Researcher: What is the target, and where does the binder sit?

Modeller: The target is a sequence from elongation factor Tu, which delivers aminoacyl-tRNA to the ribosome. The site spans strands, loops and a short helical stretch, mixing exposed tyrosines with charged side chains. Every structure and effect on binding discussed here is computed, not measured.

Researcher: The target sequence is MRDPDVEAIFKFIKPEDGGRKLCVSGYRPAHKVCENYLTTGIHHYYDKDIVYPGEFIWGTITFITPEYYPNCLWKGKIITIQEGRKIVGYAEIVKIFNKILRSDNKTEHDNGV

The starting minibinder is QLEYEVEAKEASAEKLLEVAKEFLKKQGLPYEEFEKAEVPPPGLAIYLFSEDYNVHVYYRNGKIHVDVQKILEQ

Computed backbone of the complex, before any changes:
Amino acid sequence: MRDPDVEAIFKFIKPEDGGRKLCVSGYRPAHKVCENYLTTGIHHYYDKDIVYPGEFIWGTITFITPEYYPNCLWKGKIITIQEGRKIVGYAEIVKIFNKILRSDNKTEHDNGV
Amino acid sequence: QLEYEVEAKEASAEKLLEVAKEFLKKQGLPYEEFEKAEVPPPGLAIYLFSEDYNVHVYYRNGKIHVDVQKILEQ
Repeated sequence: MRDPDVEAIFKFIKPEDGGRKLCVSGYRPAHKVCENYLTTGIHHYYDKDIVYPGEFIWGTITFITPEYYPNCLWKGKIITIQEGRKIVGYAEIVKIFNKILRSDNKTEHDNGV
Repeated sequence: QLEYEVEAKEASAEKLLEVAKEFLKKQGLPYEEFEKAEVPPPGLAIYLFSEDYNVHVYYRNGKIHVDVQKILEQ
């Protein structure tokens, strides 16, 4: 079991708008973490076994190859959640546990505390 | 979900795609119909997809990995 890379707030697009009907922990979508670069992240949702579109869901993402995308994330960044070209939701980065992913030029603005 | 690994002392985008193509064909999946996400020059991780499948091909720890996940609601 690998430790998560980031904590995030997820919001999924409703099925009538092209999104998923539901998600459960273990979902492995693509994320656009850098321009022109999609990578896989594994989701874990904190409070529910099943999550639905329209809710703000707290959880974590564990990326499959975080070392290939160093310095690309920062607190407050919004990344896509995708199935192929289709965007099915968004994730806002709220905490970065794996320092390799943290953008150095953003750390001095990380809420100042 | 299907997982495949093969030892490789080195990798390239071309080798990743070759390994993925062979595995997908062996599984009866239509490789030629899969779309490929952009592959920036330094990346050793490729995302292939269709309406029904996500395929993640990456080089890590001396192995090329192919991970096939069917796009389904649970």

What about E38V/D67S/E73Y? Binder E38 rests on target N36, D67 forms a salt bridge with target R28, and E73 has no stable partner.

Modeller: Predicted binding is weaker, and the binder finds no reliable placement. Losing the charge pair with R28 may contribute, but the three mutations cannot be separated.

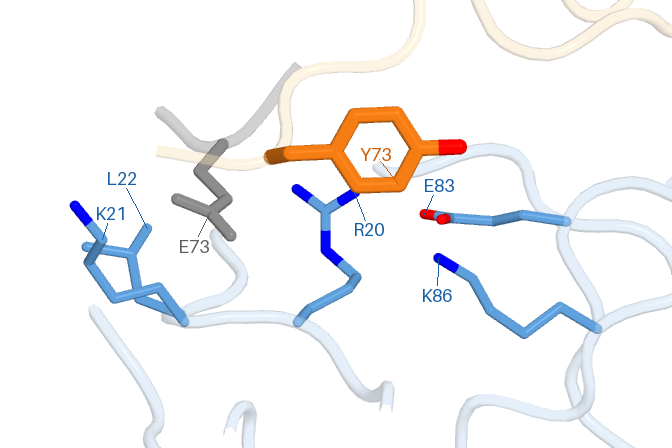
E73Y, overlaid on the starting pose near target R20, E83 and K86, with the old side chain gray, the new one orange and target residues blue. In every panel, a dashed line is a polar contact in that particular model; a bond that most other predictions lack is treated as absent in the text.

Researcher: And A45D/Y47L/F49Y? Binder A45 touches target Y68. Y47 lies against target A30, L38 and G84, hydrogen bonding to the G84 backbone, while F49 covers G84 and R85.

Modeller: This comes out behind, with no dependable pose. One possible cause is the cost of burying aspartate's charge against an aromatic ring.

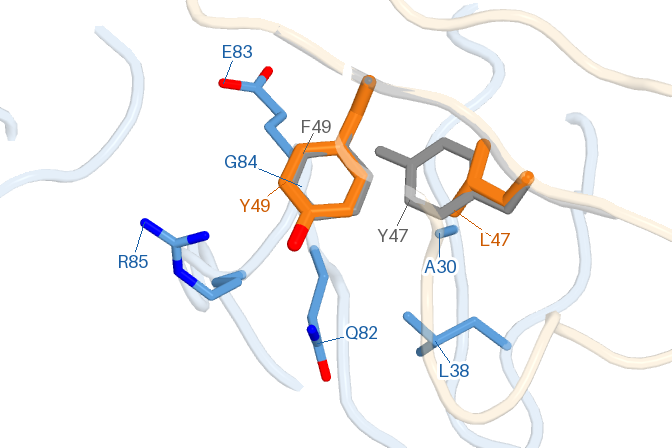
Y47L/F49Y, overlaid on the starting pose near target A30, L38, G84 and R85.

Researcher: What does Q69D/I71Y/L72N do? Binder Q69 leans on target R28, I71 touches target E83, and L72 has no lasting contact.

Modeller: It is predicted to be highly advantageous and becomes the baseline. D69 forms a salt bridge with R28. Y71 spreads over target Y27, R28, P29 and E83 and hydrogen bonds to the R28 backbone, while N72 stays free. Charge pairing and a broader ring plausibly outweigh the hydrogen bonds lost by binder Y47 and H56, though neither mutation is isolated.

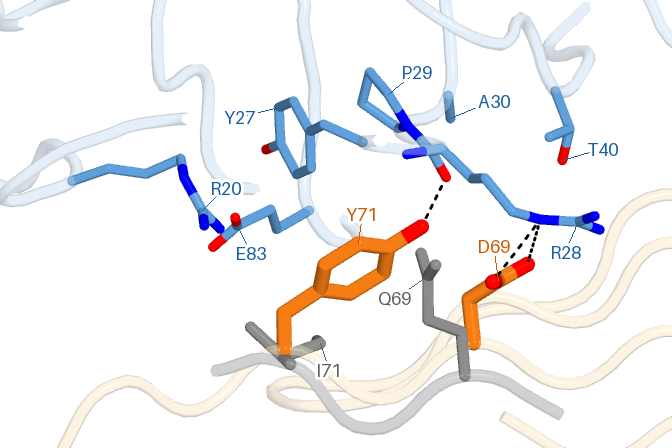
Q69D/I71Y beside target Y27, R28, P29 and E83.

Researcher: How about L29I/L44K/E73D? Binder L29 has no regular partner, L44 lies on target Y68, and E73 grazes target R20.

Modeller: These are predicted to be tolerated, with little change, so the baseline stays. K44 still meets Y68, probably through its hydrocarbon stem. D73 gains a salt bridge with target K86, perhaps offset by binder E38 losing its hydrogen bond to target N36.

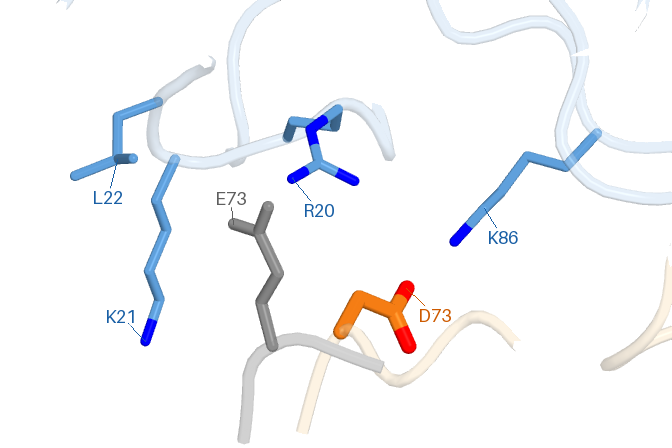
E73D near target R20 and K86.

Researcher: Take E3K/A45I/R60H. Binder E3 brushes target R28, and A45 sits against target Y68 and Y69. R60 pairs with target E67 and hydrogen bonds to the target's I64 backbone.

Modeller: Predicted binding is much weaker, and the binder shifts. K3 makes no stable contact, I45 touches target Y37 and Y68, and H60 hydrogen bonds to Y68. The salt bridges from position 60 and from binder E35 to target R85 both disappear, which may explain the drop.

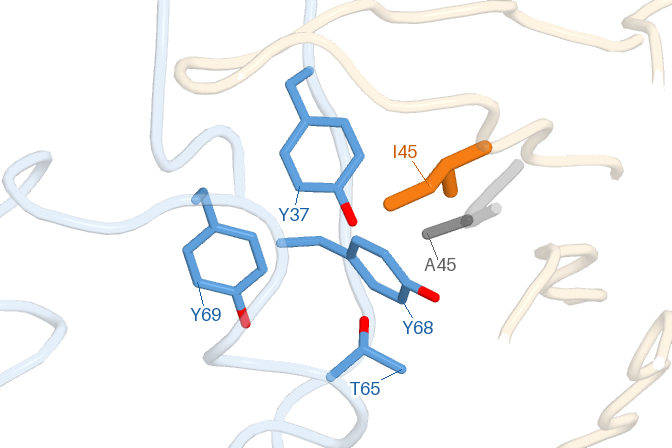
A45I among target Y37, Y68 and Y69.

Researcher: What happens with E35A/E38D/E51K? Binder E35 pairs with target R85, E38 hydrogen bonds to target N36 and touches Y37, and E51 skims target E83 and R85.

Modeller: The design falls far behind in the prediction. A35 scarcely reaches R85, and neither D38 nor K51 holds a contact. Alanine cannot pair with arginine, and aspartate may be too short to replace glutamate here.

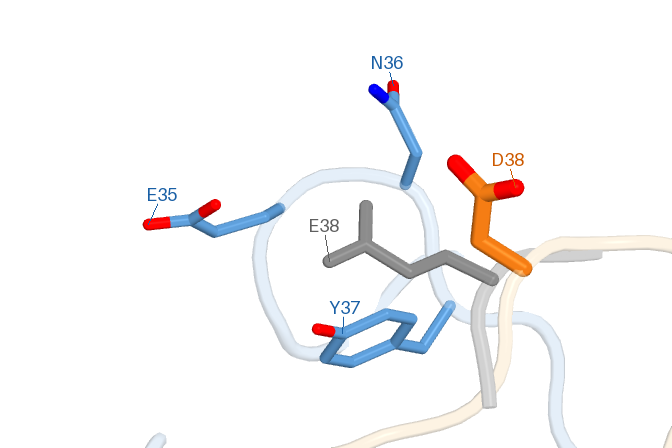
E38D near target N36 and Y37.

Researcher: And Q1Y/A45I/E73Y? Binder Q1 and E73 only brush target R28 and R20 respectively, while A45 meets target Y68 and Y69.

Modeller: That is predicted to be very damaging. Yet Y1 rests on R28, I45 keeps both tyrosines, and Y73 hydrogen bonds to target R20 and E83. Binder P42 loses target Y68, so isoleucine may crowd that area, but the contacts don't clearly explain so large a loss.

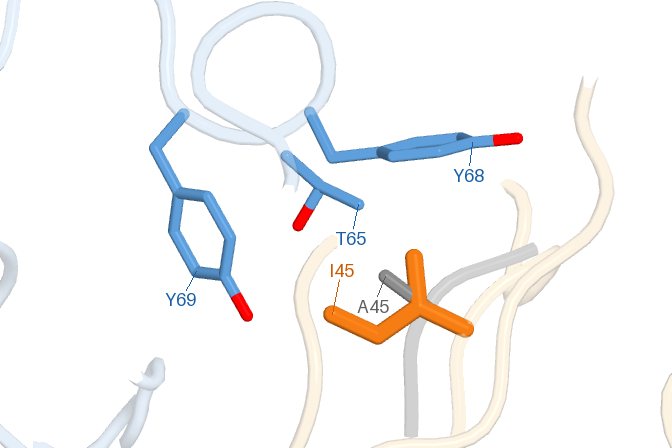
A45I beside target T65, Y68 and Y69.

Researcher: Consider Q1L/A45R/Y59E. Binder Q1 and A45 start as before, and Y59 hydrogen bonds through its backbone to target Y68.

Modeller: It comes out far behind in the prediction. L1 touches target R28, E59 keeps the backbone bond, and R45 hydrogen bonds to target Y37 and T65 but loses Y69. Every replacement of A45 so far accompanies a loss, suggesting a preference for small size, though none occurs alone.

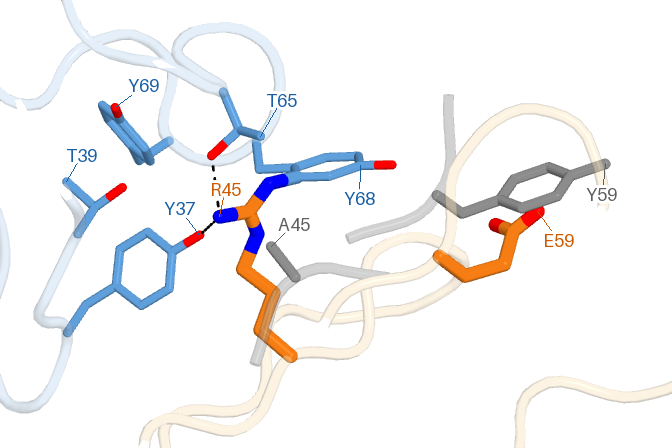
A45R/Y59E near target Y37, T65, Y68 and Y69.

Researcher: What of P40F/L44E/E73W? Binder P40 nestles against target Y37 and Y69, L44 touches target Y68, and E73 grazes target R20.

Modeller: Predicted binding drops sharply, and no trustworthy pose emerges. Replacing proline may loosen the loop facing the tyrosines, and glutamate probably suits a ring face less than leucine does.

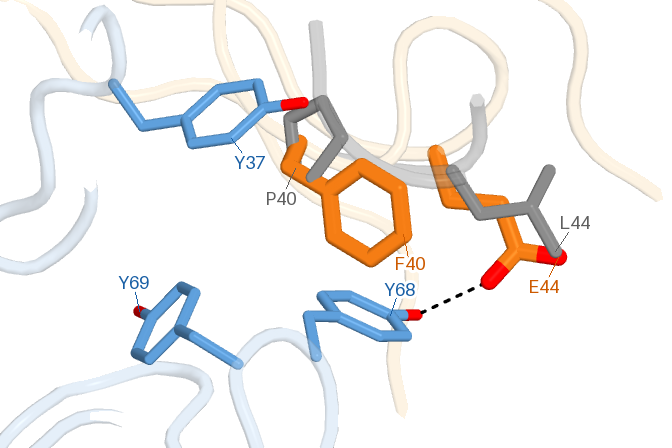
P40F/L44E near target Y37, Y68 and Y69.

Researcher: How does Y47L/F49Y/D67H fare? Binder Y47 now contacts target A30, L38, T39 and T40, hydrogen bonding to T40. F49 covers target L38, G84 and R85, and D67 pairs with target R28.

Modeller: It comes out ahead in the prediction and becomes the baseline. L47 touches only L38, Y49 keeps G84 and R85, and H67 hydrogen bonds to R28. Binder N54 and H56 gain hydrogen bonds to T40, perhaps using room the smaller leucine leaves. Binder Y71 moves its hydrogen bond to the G84 backbone. Since Y47L/F49Y also appeared in an earlier loss, suspicion there falls on A45D, although the baseline differed too.

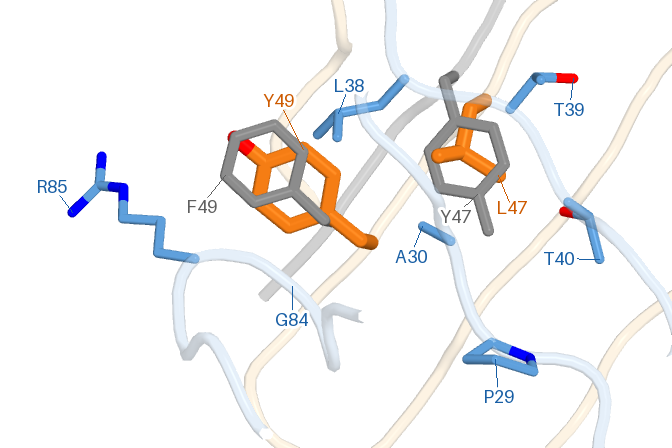
Y47L/F49Y beside target L38, T40, G84 and R85.

Researcher: And E38P/N54Q/Y59L? Binder E38 holds target N36 and Y37, N54 hydrogen bonds to target T40, and Y59's backbone bonds to target Y68.

Modeller: The set is predicted to be severely damaging. P38 touches N36 without a hydrogen bond, which may be part of the cost. L59 keeps the backbone bond, and Q54 retains T40 while adding bonds to the target backbone at R28 and A30.

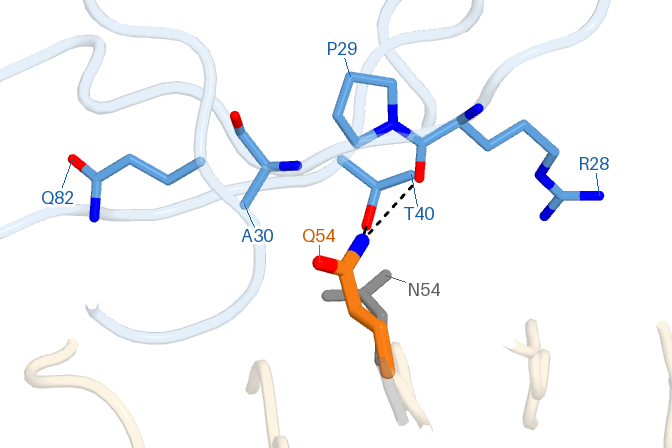
N54Q near target R28, A30 and T40.

Researcher: What about E38P/S50N/N54Q? Binder E38 and N54 start with those same partners, and S50 just reaches target G84.

Modeller: Predicted binding is weaker, though by less. P38 touches target N36 and Y37, again without the N36 hydrogen bond. N50 has no stable contact, and Q54 bonds to target T40 and the R28 backbone. The loss recurs with Y59 intact, pointing toward the shared pair.

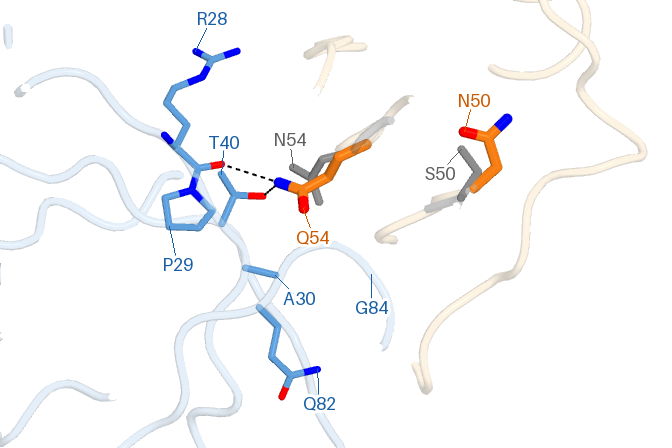
S50N/N54Q near target R28, T40 and G84.

Researcher: And Q1M/E38P/N54Q, where binder Q1 lightly touches target R28 and the other two start as before?

Modeller: This lands far behind in the prediction. M1 rests on R28, and P38 makes a backbone hydrogen bond with target L38. Q54 bonds to the R28 backbone but loses target T40, and binder H56 loses its bond to target T65. E38P/N54Q looks unfavorable, though either mutation could be responsible.

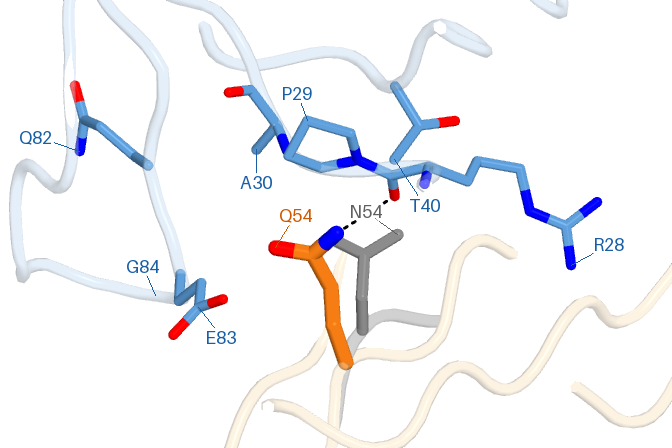
N54Q near target R28, A30 and T40.

Researcher: What does E38S/P41A/H56W do? Binder E38 holds target N36 and Y37, and P41 skims target Y37 and Y68. H56 hydrogen bonds to target T40 and T65 and touches I64.

Modeller: Predicted binding is far weaker, with no settled pose. Tryptophan is probably too bulky between the threonines and cannot reproduce histidine's two bonds. The loop mutations may also hurt.

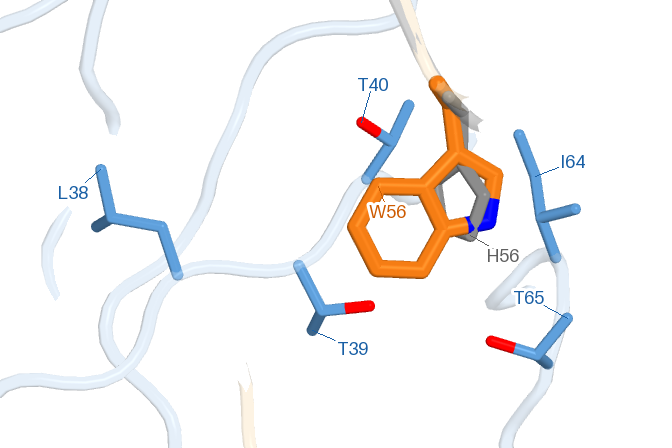
H56W near target T40, I64 and T65.

Researcher: How about Y49W/N54D/D69E? Binder Y49 covers target G84 and R85, N54 bonds to target T40, and D69 pairs with target R28.

Modeller: These are predicted to be highly damaging, leaving the placement uncertain. The swaps look conservative, but W49 adds bulk, D54 replaces a hydrogen bond donor with a charge, and E69 lengthens the reach. Any could spoil the fit.

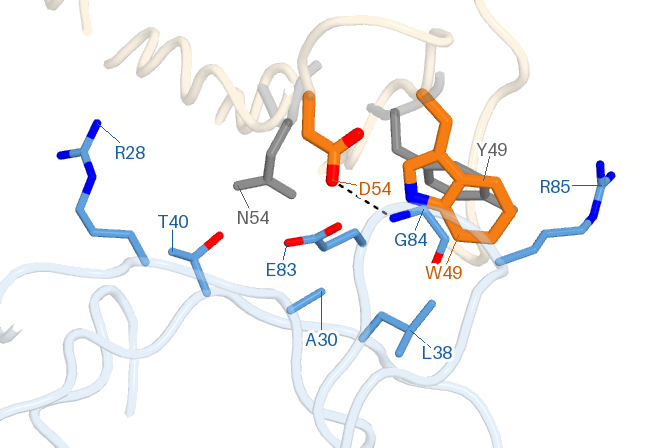
Y49W/N54D near target T40, G84 and R85.

Researcher: And Y58W/R60E/Y71H? Binder Y58 lies on target I64 and T65, R60 holds target E67 and the I64 backbone, and Y71 contacts target E83 and the G84 backbone.

Modeller: The prediction puts this far behind, without a credible pose. E60 would face a like charge at E67, and the changed rings may also fit poorly.

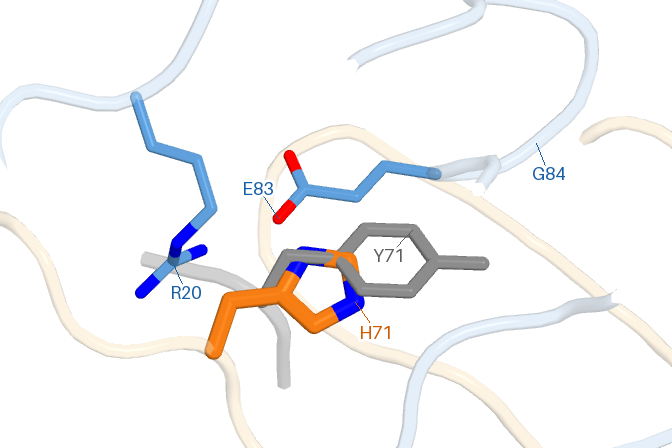
Y71H near target R20, E83 and G84.

Researcher: What about L47P/H56N/Y58M? Binder L47 touches target L38, H56 bridges target T40 and T65, and Y58 covers target I64 and T65.

Modeller: Predicted binding is much weaker, and the binder moves. P47 still touches L38, but N56 loses T65 and M58 loses I64. Binder P40 and P42 also lose contacts with the target's tyrosines. Proline probably distorts the strand, as it lacks a backbone hydrogen bond donor.

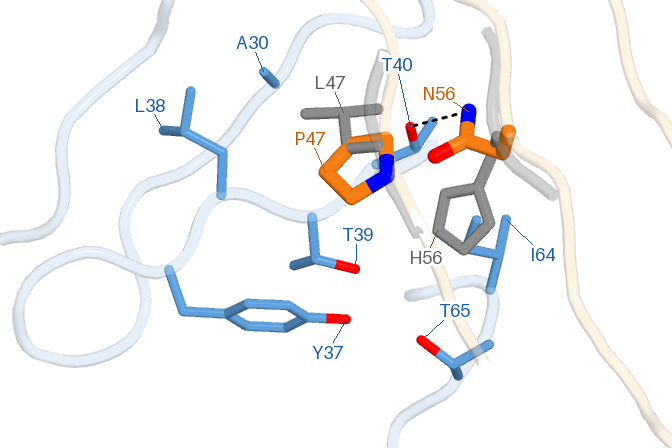
L47P/H56N near target L38, T40, I64 and T65.

Researcher: Which design is best overall?

Modeller: The one combining Q69D/I71Y/L72N with Y47L/F49Y/D67H. It comes out far ahead of the start in the prediction, with a confidently modelled interface.

Its sequence is QLEYEVEAKEASAEKLLEVAKEFLKKQGLPYEEFEKAEVPPPGLAILLYSEDYNVHVYYRNGKIHVHVDKYNEQ

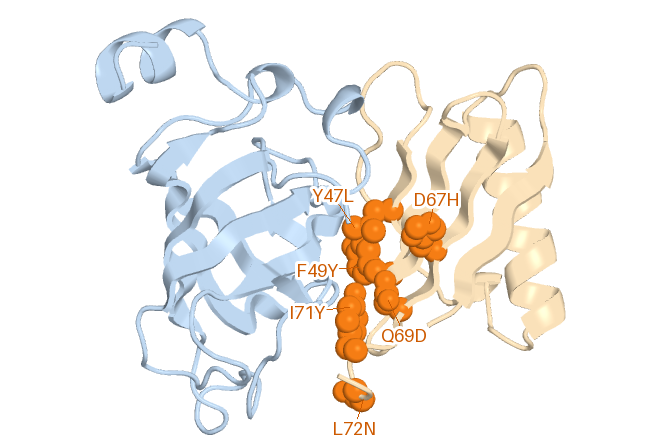
The final complex, with the target pale blue, the binder pale orange and side chains that differ from the start as orange spheres.

Researcher: So what does this target want from a binder?

Modeller: The mutations come in groups, so individual preferences are inferences. The predictions favor complementary charges: binder D69 at target R28, supported by E3 and H67, binder E35 at target R85, and binder R60 at target E67.

They favor compact polar side chains, binder N54 and H56, at target T40, and binder E38 reaching target N36. The target's Y37, Y68 and Y69 suit binder P40, P42 and a small A45, while target L38 suits leucine at 47. Tyrosines at binder 49, 58 and 71 cover target G84 and R85, I64 and T65, and E83, respectively.

They disfavor bulk or charge at binder 45, tryptophan at 49, 56 or 58, proline at 47, E38P with N54Q, and removing the charge at 35 or 60. Extra contacts near the binder's ends do not by themselves signal stronger predicted binding.